Fitting a minibinder to a cupin domain

The binder covers a mixed surface on its target, a cupin type-2 domain-containing protein from unclassified Alphaproteobacteria. A strand offers backbone hydrogen bonds, the sheet beside it is largely hydrophobic, and an alanine-rich helix lies near the N-terminus.

Target sequence: MRNKMMAAAAAAMVIAAGTALAQSGGVMAVSQGPNTQTYDIPPDSKPQTVIITTRAFKPGESASPHIHHGVELAEVISGTVEVYRKGQKPEIVKAGGSFLIPREAPHDARNIGTDDVQLAVTLVIDKGTAPRTPVDAAQLK

Starting binder, 65 residues: DDDNRRVEIDIIRRRDEDGNPIVELYIKRFKPLDPRILRRSLELVEALIPPDATVYIYVDDDDDI

In silico complex, binder last:
Amino acid sequence: MRNKMMAAAAAAMVIAAGTALAQSGGVMAVSQGPNTQTYDIPPDSKPQTVIITTRAFKPGESASPHIHHGVELAEVISGTVEVYRKGQKPEIVKAGGSFLIPREAPHDARNIGTDDVQLAVTLVIDKGTAPRTPVDAAQLK
Amino acid sequence: DDDNRRVEIDIIRRRDEDGNPIVELYIKRFKPLDPRILRRSLELVEALIPPDATVYIYVDDDDDI
Repeated sequence: MRNKMMAAAAAAMVIAAGTALAQSGGVMAVSQGPNTQTYDIPPDSKPQTVIITTRAFKPGESASPHIHHGVELAEVISGTVEVYRKGQKPEIVKAGGSFLIPREAPHDARNIGTDDVQLAVTLVIDKGTAPRTPVDAAQLK
Repeated sequence: DDDNRRVEIDIIRRRDEDGNPIVELYIKRFKPLDPRILRRSLELVEALIPPDATVYIYVDDDDDI
């Protein structure tokens, strides 16, 4: 009963927010102080699942190399994470920062700091697919 | 995945018989998160909805919600 009431409240929040005039048709905007980053999320006719969750890493821990069958948007709530993407230099992201992983892009993330990392993660993936698919570390080259 | 705090919403995009855009949202899982994270993430979901779409919202009758 309580869980249904909370789900109904969440549905009401989505309806209220869904009247926003700033709809971008598949572009996510993430603000970091005076700067805004925008991320293209293709409008897709295929069913998708949005997963909103958190991930925690202790110092030295990593997500291990993987892909998603969709896009990942992550915001660093606390700590410092280093993001590894195929063919790119590592990117250091601190608390308040964010990063986006495109569909099918091999990547990893590691807590390179001395404090715990907490990420707020939004996945927009193909419905019915695994949220995370491990890949060989060689694919990050 | 009973202990993981997360929200799962299926988004299905279609058109009615007249070609008008429709978005169906199925709330599959709703386990409370930090309110600041939840609000921000729902704003991102809103960005996935075309402004001219008719939106239908369904709550899964699963006890895990």

The binder's first strand pairs with target residues Gln48 to Ile52, its helix touches both the sheet and the target helix, and its other strands rest against that helix. Every structure here is predicted, and every verdict on binding is computed from those models rather than measured. Each candidate makes changes to the incumbent, the best binder so far.

If the starting design acquires D10L, S41W, L44W and E46S, which way does predicted binding move? Sharply downward, and no reliable complex emerges. Binder Ser41 originally hydrogen-bonds to target Thr122, while binder Leu44 meets target Met28 and Leu73. Tryptophans may be too bulky there, though the other changes could share the blame.

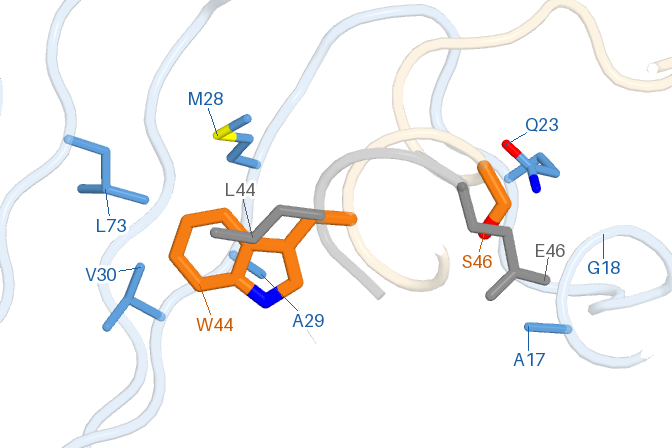
L44W and E46S are laid onto the earlier pose near target Ala17, Met28 and Leu73, with old side chains gray, new ones orange and target residues blue. These views use one predicted model apiece and draw its polar contacts as dashes; the discussion ignores those that don't recur across predictions.

What consequence do V7I, F30K, E46L and I49A have? Predicted binding becomes much weaker, with no convincing placement for the binder. Its Phe30 had covered target Met6, Ala7 and Ala10, a nonpolar patch that probably suits lysine poorly.

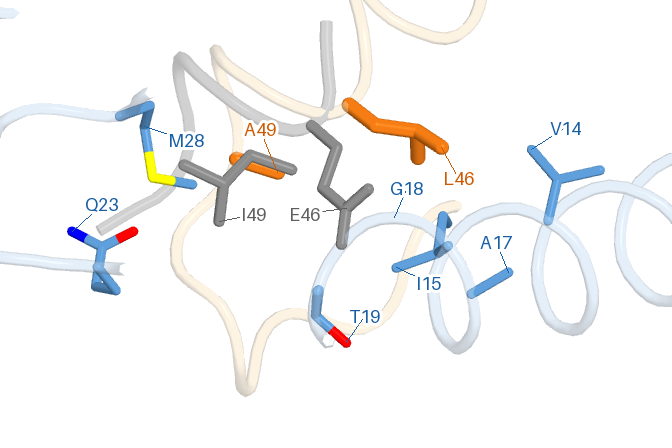
E46L and I49A appear beside target Ala17, Gly18 and Gln23.

How does complex formation fare with I27N and I65L? It is predicted to be about the same, so the incumbent stays. Binder residue 27 gives up its contact with target Ala11, and the binder's tail loses a backbone hydrogen bond to target Asn3. Both contacts seem dispensable.

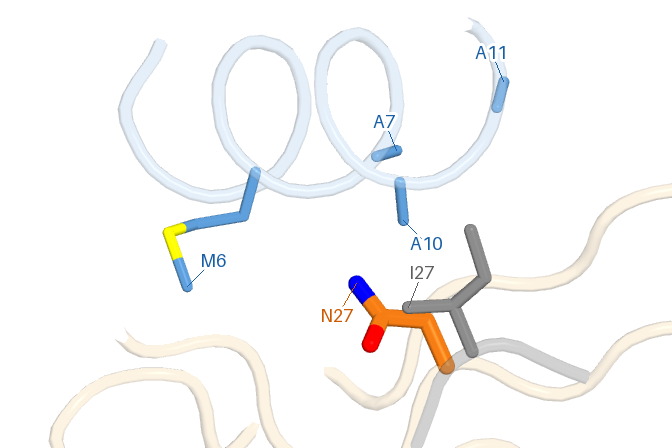
I27N is shown with target Met6, Ala7, Ala10 and Ala11.

In which direction do I37P, E46Q, I49G and D64E take binding? Far downward in the prediction, leaving no trustworthy pose. Ile37, in the binder's helix, had rested against target Ile77 and Ala120. Proline could disturb both that packing and the helix, but its effect is not isolated.

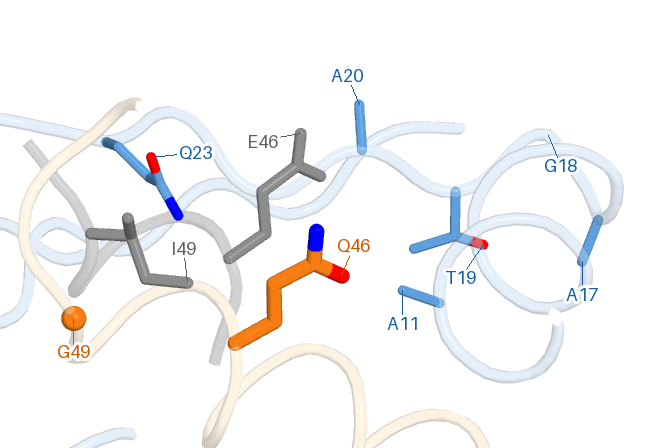
E46Q and I49G appear near target Ala17, Gly18 and Gln23.

Briefly, what do I49S and V59D do to binding? They are predicted to impair it. Binder Val59 had touched target Ala7, whereas the aspartate finds no lasting partner, plausibly because a charge gains little beside a methyl group. Binder residue 49 loses its faint contact with target Gln23, and the pose moves.

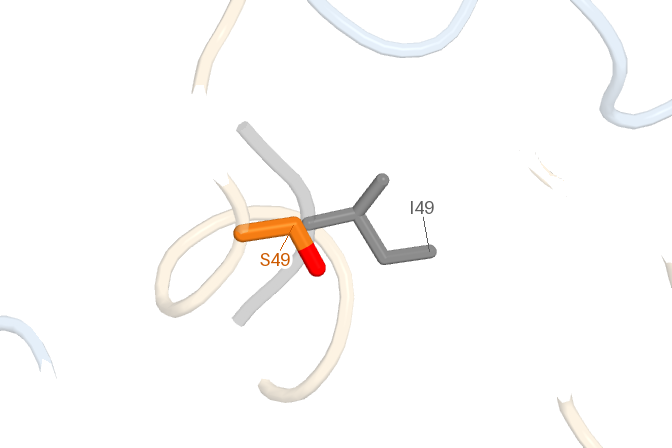
I49S is shown with the old binder laid onto the new pose and no target residue close enough to draw.

Do I11R, L33E, L48V and I49G compromise binding? Yes, severely in the prediction, which yields no dependable complex. Binder Ile11 and Leu33 had covered target Val50 and Ile52, and binder Leu48 had reached target Ile41 and Val124. Adding charges and shortening a side chain probably weakens this hydrophobic seam.

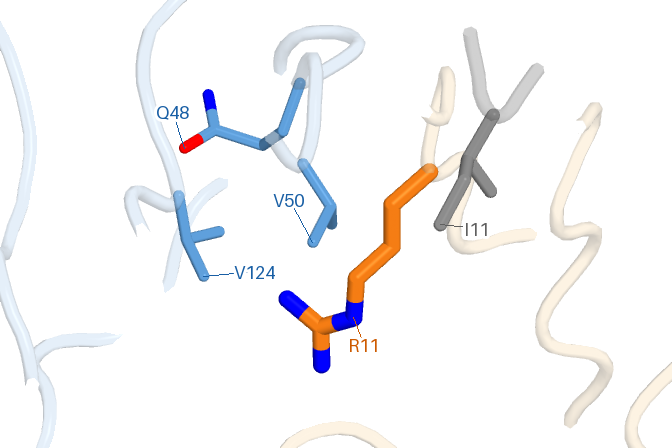
I11R is drawn with target Gln48, Val50 and Val124.

Suppose the incumbent acquires R5K and D10N: where does binding go? Downward, the prediction says. Binder Lys5 keeps the backbone hydrogen bond to target Thr53, and binder Asn10 hydrogen-bonds to target Thr49 and Lys127. These reasonable contacts do not explain the loss, but the binder also shifts, and its Ile27 and Phe30 lose contacts with the target helix.

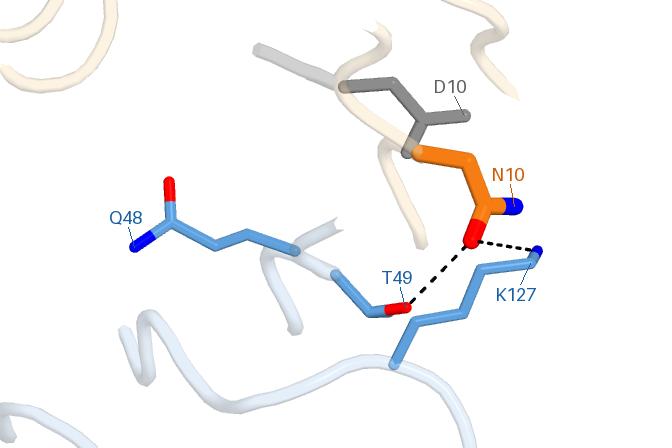
D10N appears with target Gln48, Thr49 and Lys127.

What follows from E46A and A47K? Predicted binding becomes stronger, and this candidate becomes the incumbent. Binder Glu46 had lain against target Ala17 and Gly18, which offer no complementary charge, and alanine keeps the glycine contact. Binder Lys47 only grazes the target loop from Ser24 to Val27, while binder Asp10 gains a salt bridge to target Lys127. Removing the glutamate may help, although earlier candidates that replaced it alongside other changes fare badly.

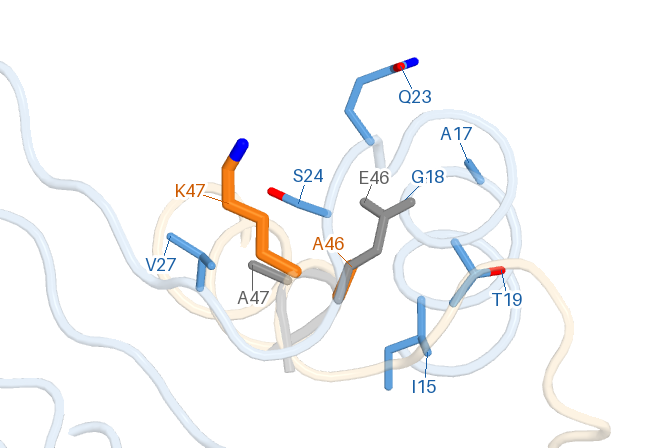
E46A and A47K are shown near target Ala17, Gly18, Ser24 and Val27.

What is the outlook for complex formation with F30Y and I37V? It is predicted to be strongly disfavoured. The binder shifts, its residue 30 loses hold of target Ala7, and its Val37 meets target Thr54 and Ala120 instead of Ile77 and Ala120. Tyrosine's hydroxyl may suit the nonpolar helix poorly, but the two effects are entangled.

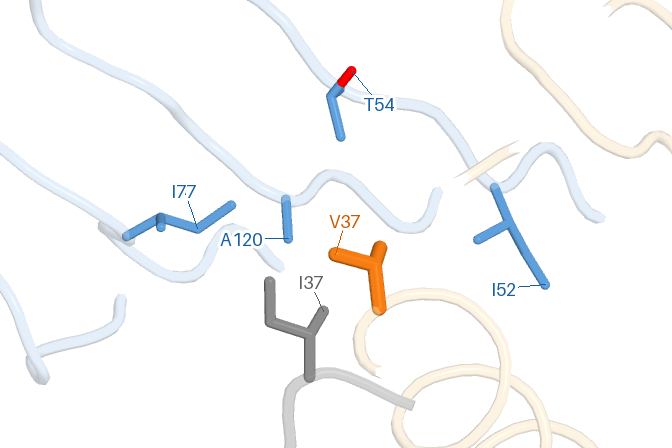
I37V is drawn among target Ile52, Thr54, Ile77 and Ala120.

Which direction does binding take with I11F and R13Y? Upward in the prediction, and both changes carry forward. Binder Phe11 preserves the backbone pairing with target Gln48 and the contact with Val50. Binder Tyr13 leans on target Ile41, where arginine had touched target Pro43 and hydrogen-bonded to Gln48. Aromatic rings may cover this hydrophobic corner better, though neither earns the credit alone.

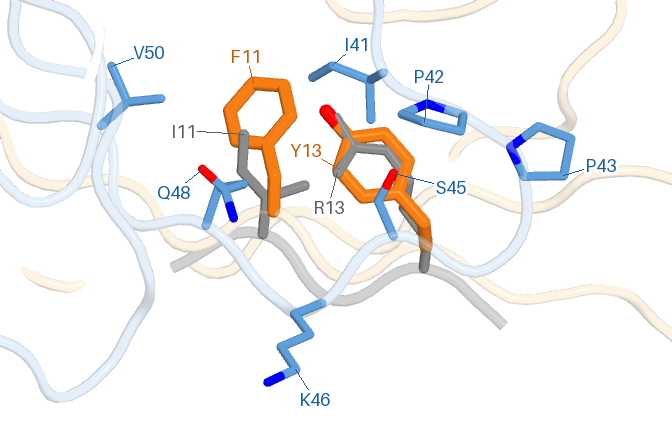
I11F and R13Y appear with target Ile41, Pro43, Gln48 and Val50.

In short, how do V7R, D10E, F30Q and S41I affect binding? They are predicted to impair it greatly, and the binder's position becomes uncertain. Its Val7 and Ser41 had both contacted target Ile52, so added charge and bulk there are plausible culprits, as is losing the ring of binder Phe30.

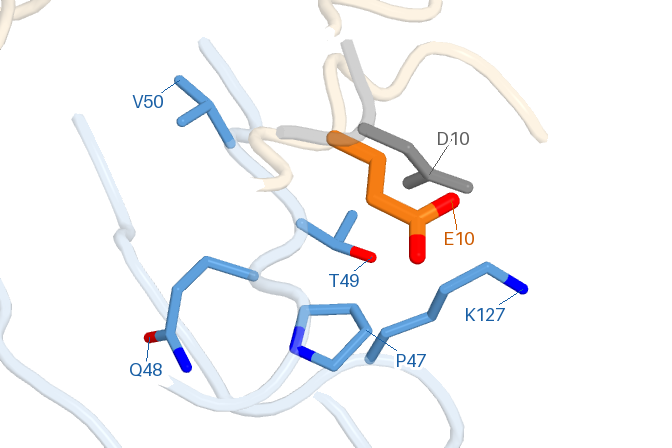
D10E is laid onto the earlier pose beside target Thr49 and Lys127.

Is binding compromised by V7I and F30R? Yes, predicted binding falls steeply. Binder Ile7 keeps its backbone bond to target Ile52 but loses the side-chain packing, and binder Arg30 finds no stable contact. As the pose moves, the binder's helix loses contacts with target Ile52 and Ile77. Either the extra carbon or the new charge could be responsible.

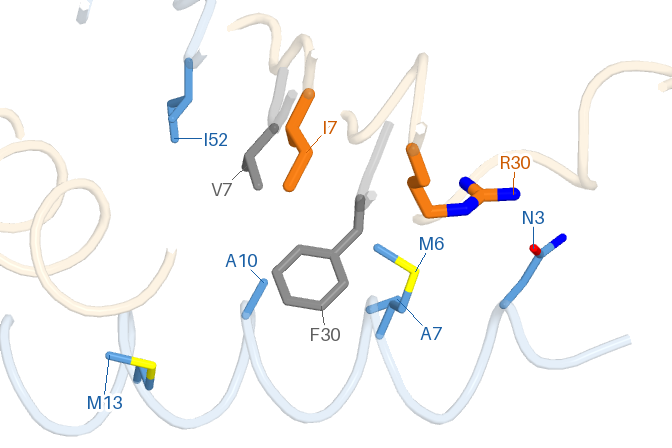
V7I and F30R are shown with target Met6, Ala7, Ala10 and Ile52.

If the incumbent takes on F30W and I37A, where does binding move? Far downward, according to the prediction. Binder Trp30 spreads across target Ala7, Ala10 and Ala11, while binder Ala37 retains target Ala120 but loses Ile77. Alanine may be too small or tryptophan awkward; either way, wider coverage of the helix does not rescue this candidate.

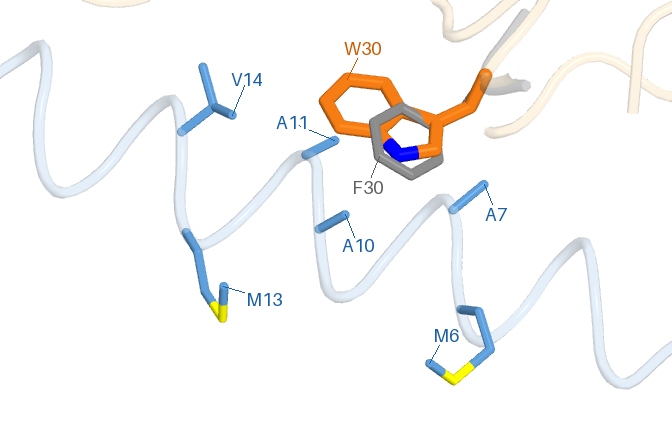
F30W appears against target Ala7, Ala10 and Ala11.

What consequence do D10Q and I27F have? Essentially none for predicted binding, so neither is kept. Binder Gln10 holds the hydrogen bond to target Thr49 but forfeits the salt bridge to Lys127, while binder Phe27 settles against target Ala10 and Ala11. Gains and losses may cancel.

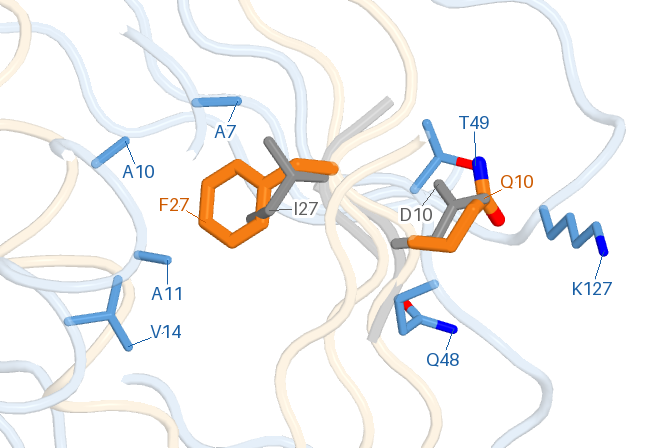
D10Q and I27F are drawn with target Ala10, Ala11, Thr49 and Lys127.

How should complex formation respond to D10Y and F11R? It is predicted to be heavily disfavoured, with no credible pose. Binder residue 10 loses the charge that paired with target Lys127, and arginine again replaces a hydrophobic partner of target Val50, possibly unsettling the strand pairing.

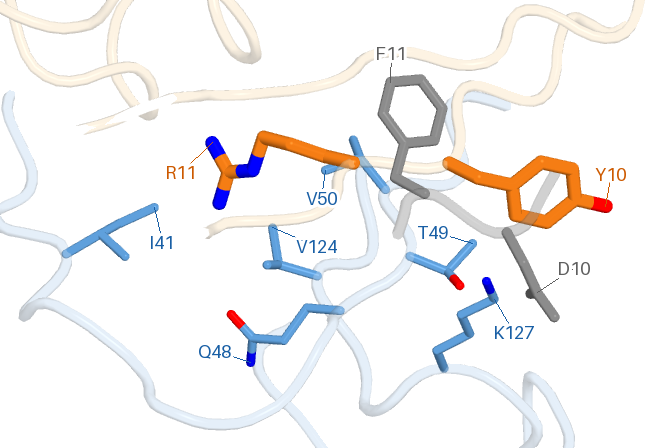
D10Y and F11R appear near target Thr49, Val50 and Lys127.

Which way does binding go with D10G and L42S? Steeply downward in the prediction, and the binder cannot be placed reliably. Its Leu42 had bridged target Val14 and Ile52, a job for which serine is probably too small and polar. Glycine also removes the side chain that engaged target Thr49 and Lys127, and may loosen the binder's strand.

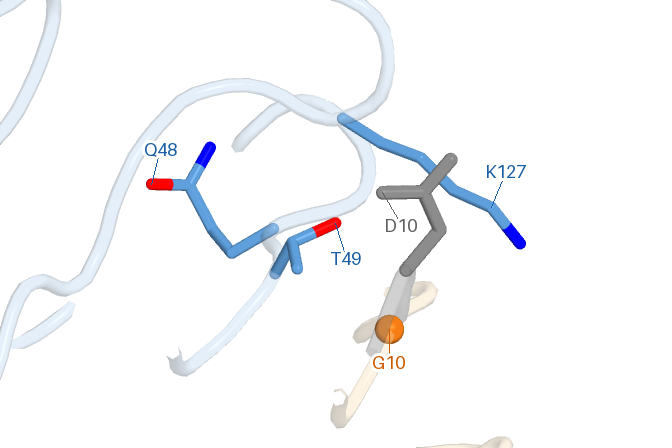
D10G is shown with target Gln48, Thr49 and Lys127.

Briefly, what do I37V, R40I, S41G and L44V do to binding? They are predicted to improve it greatly, giving a new incumbent. Binder Val37 touches target Thr53 and Ala120, Gly41 only skims the sheet, and binder residue 44 trades target Leu73 for Thr122. Binder Ile40 still contacts target Glu75 without the old salt bridge, while binder Arg36 pairs with that glutamate and gains contact with target Ile77. Smaller side chains may let the helix seat better as a unit. I37V also appears in a much poorer candidate, so its company evidently matters.

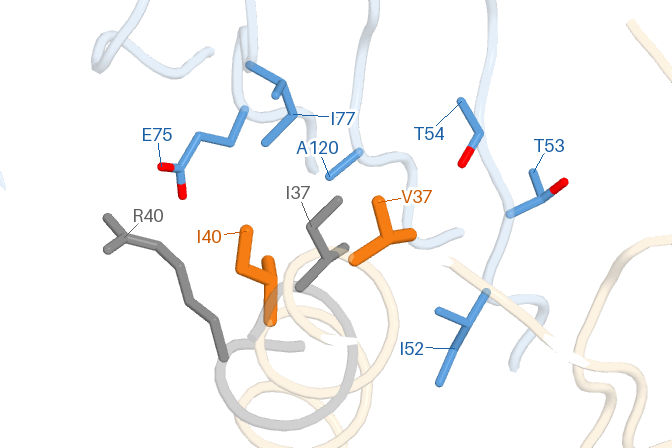
I37V and R40I appear with target Thr53, Glu75, Ile77 and Ala120.

This candidate is the best overall, with predicted binding far better than the start. It carries I11F, R13Y, I37V, R40I, S41G, L44V, E46A and A47K.

Final sequence: DDDNRRVEIDFIYRRDEDGNPIVELYIKRFKPLDPRVLRIGLEVVAKLIPPDATVYIYVDDDDDI

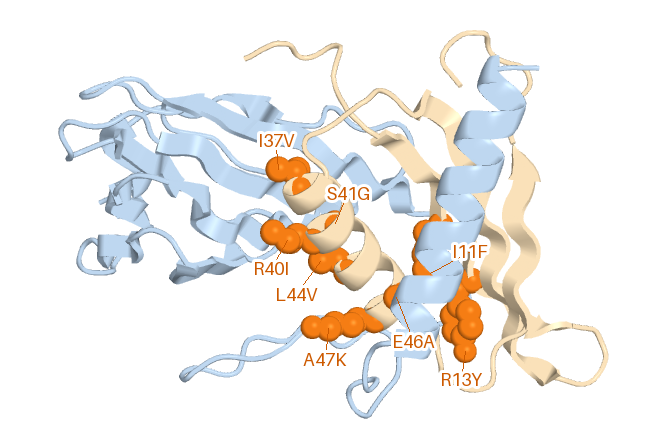
The whole final complex shows the target in pale blue and the binder in pale orange, with side chains that differ from the start as orange spheres.

What does this target want? Since the changes always come in groups, single-position preferences are inferences. The predictions favour a binder strand whose residues 7, 9 and 11 pair with the backbone of target Ile52, Val50 and Gln48. On that strand they favour valine at 7, aromatic rings at 11 and 13, and aspartate at 10 to engage target Thr49 and Lys127, with glutamine apparently tolerated.

On the binder's helix, they favour a compact face toward the sheet, made of Val37, Ile40, Gly41 and Val44, with Arg36 serving target Glu75. Binder Leu42 and Leu48 supply larger hydrophobic anchors, while binder Phe30 and Ala46 meet the target's nonpolar helix. The predictions argue against charges at binder positions 7, 11, 33 and 59, bulk at 41 and 44, and proline or alanine at 37. Every candidate that replaces binder Phe30 or Ile49 also fares worse, although the sparse contacts of Ile49 do not explain why.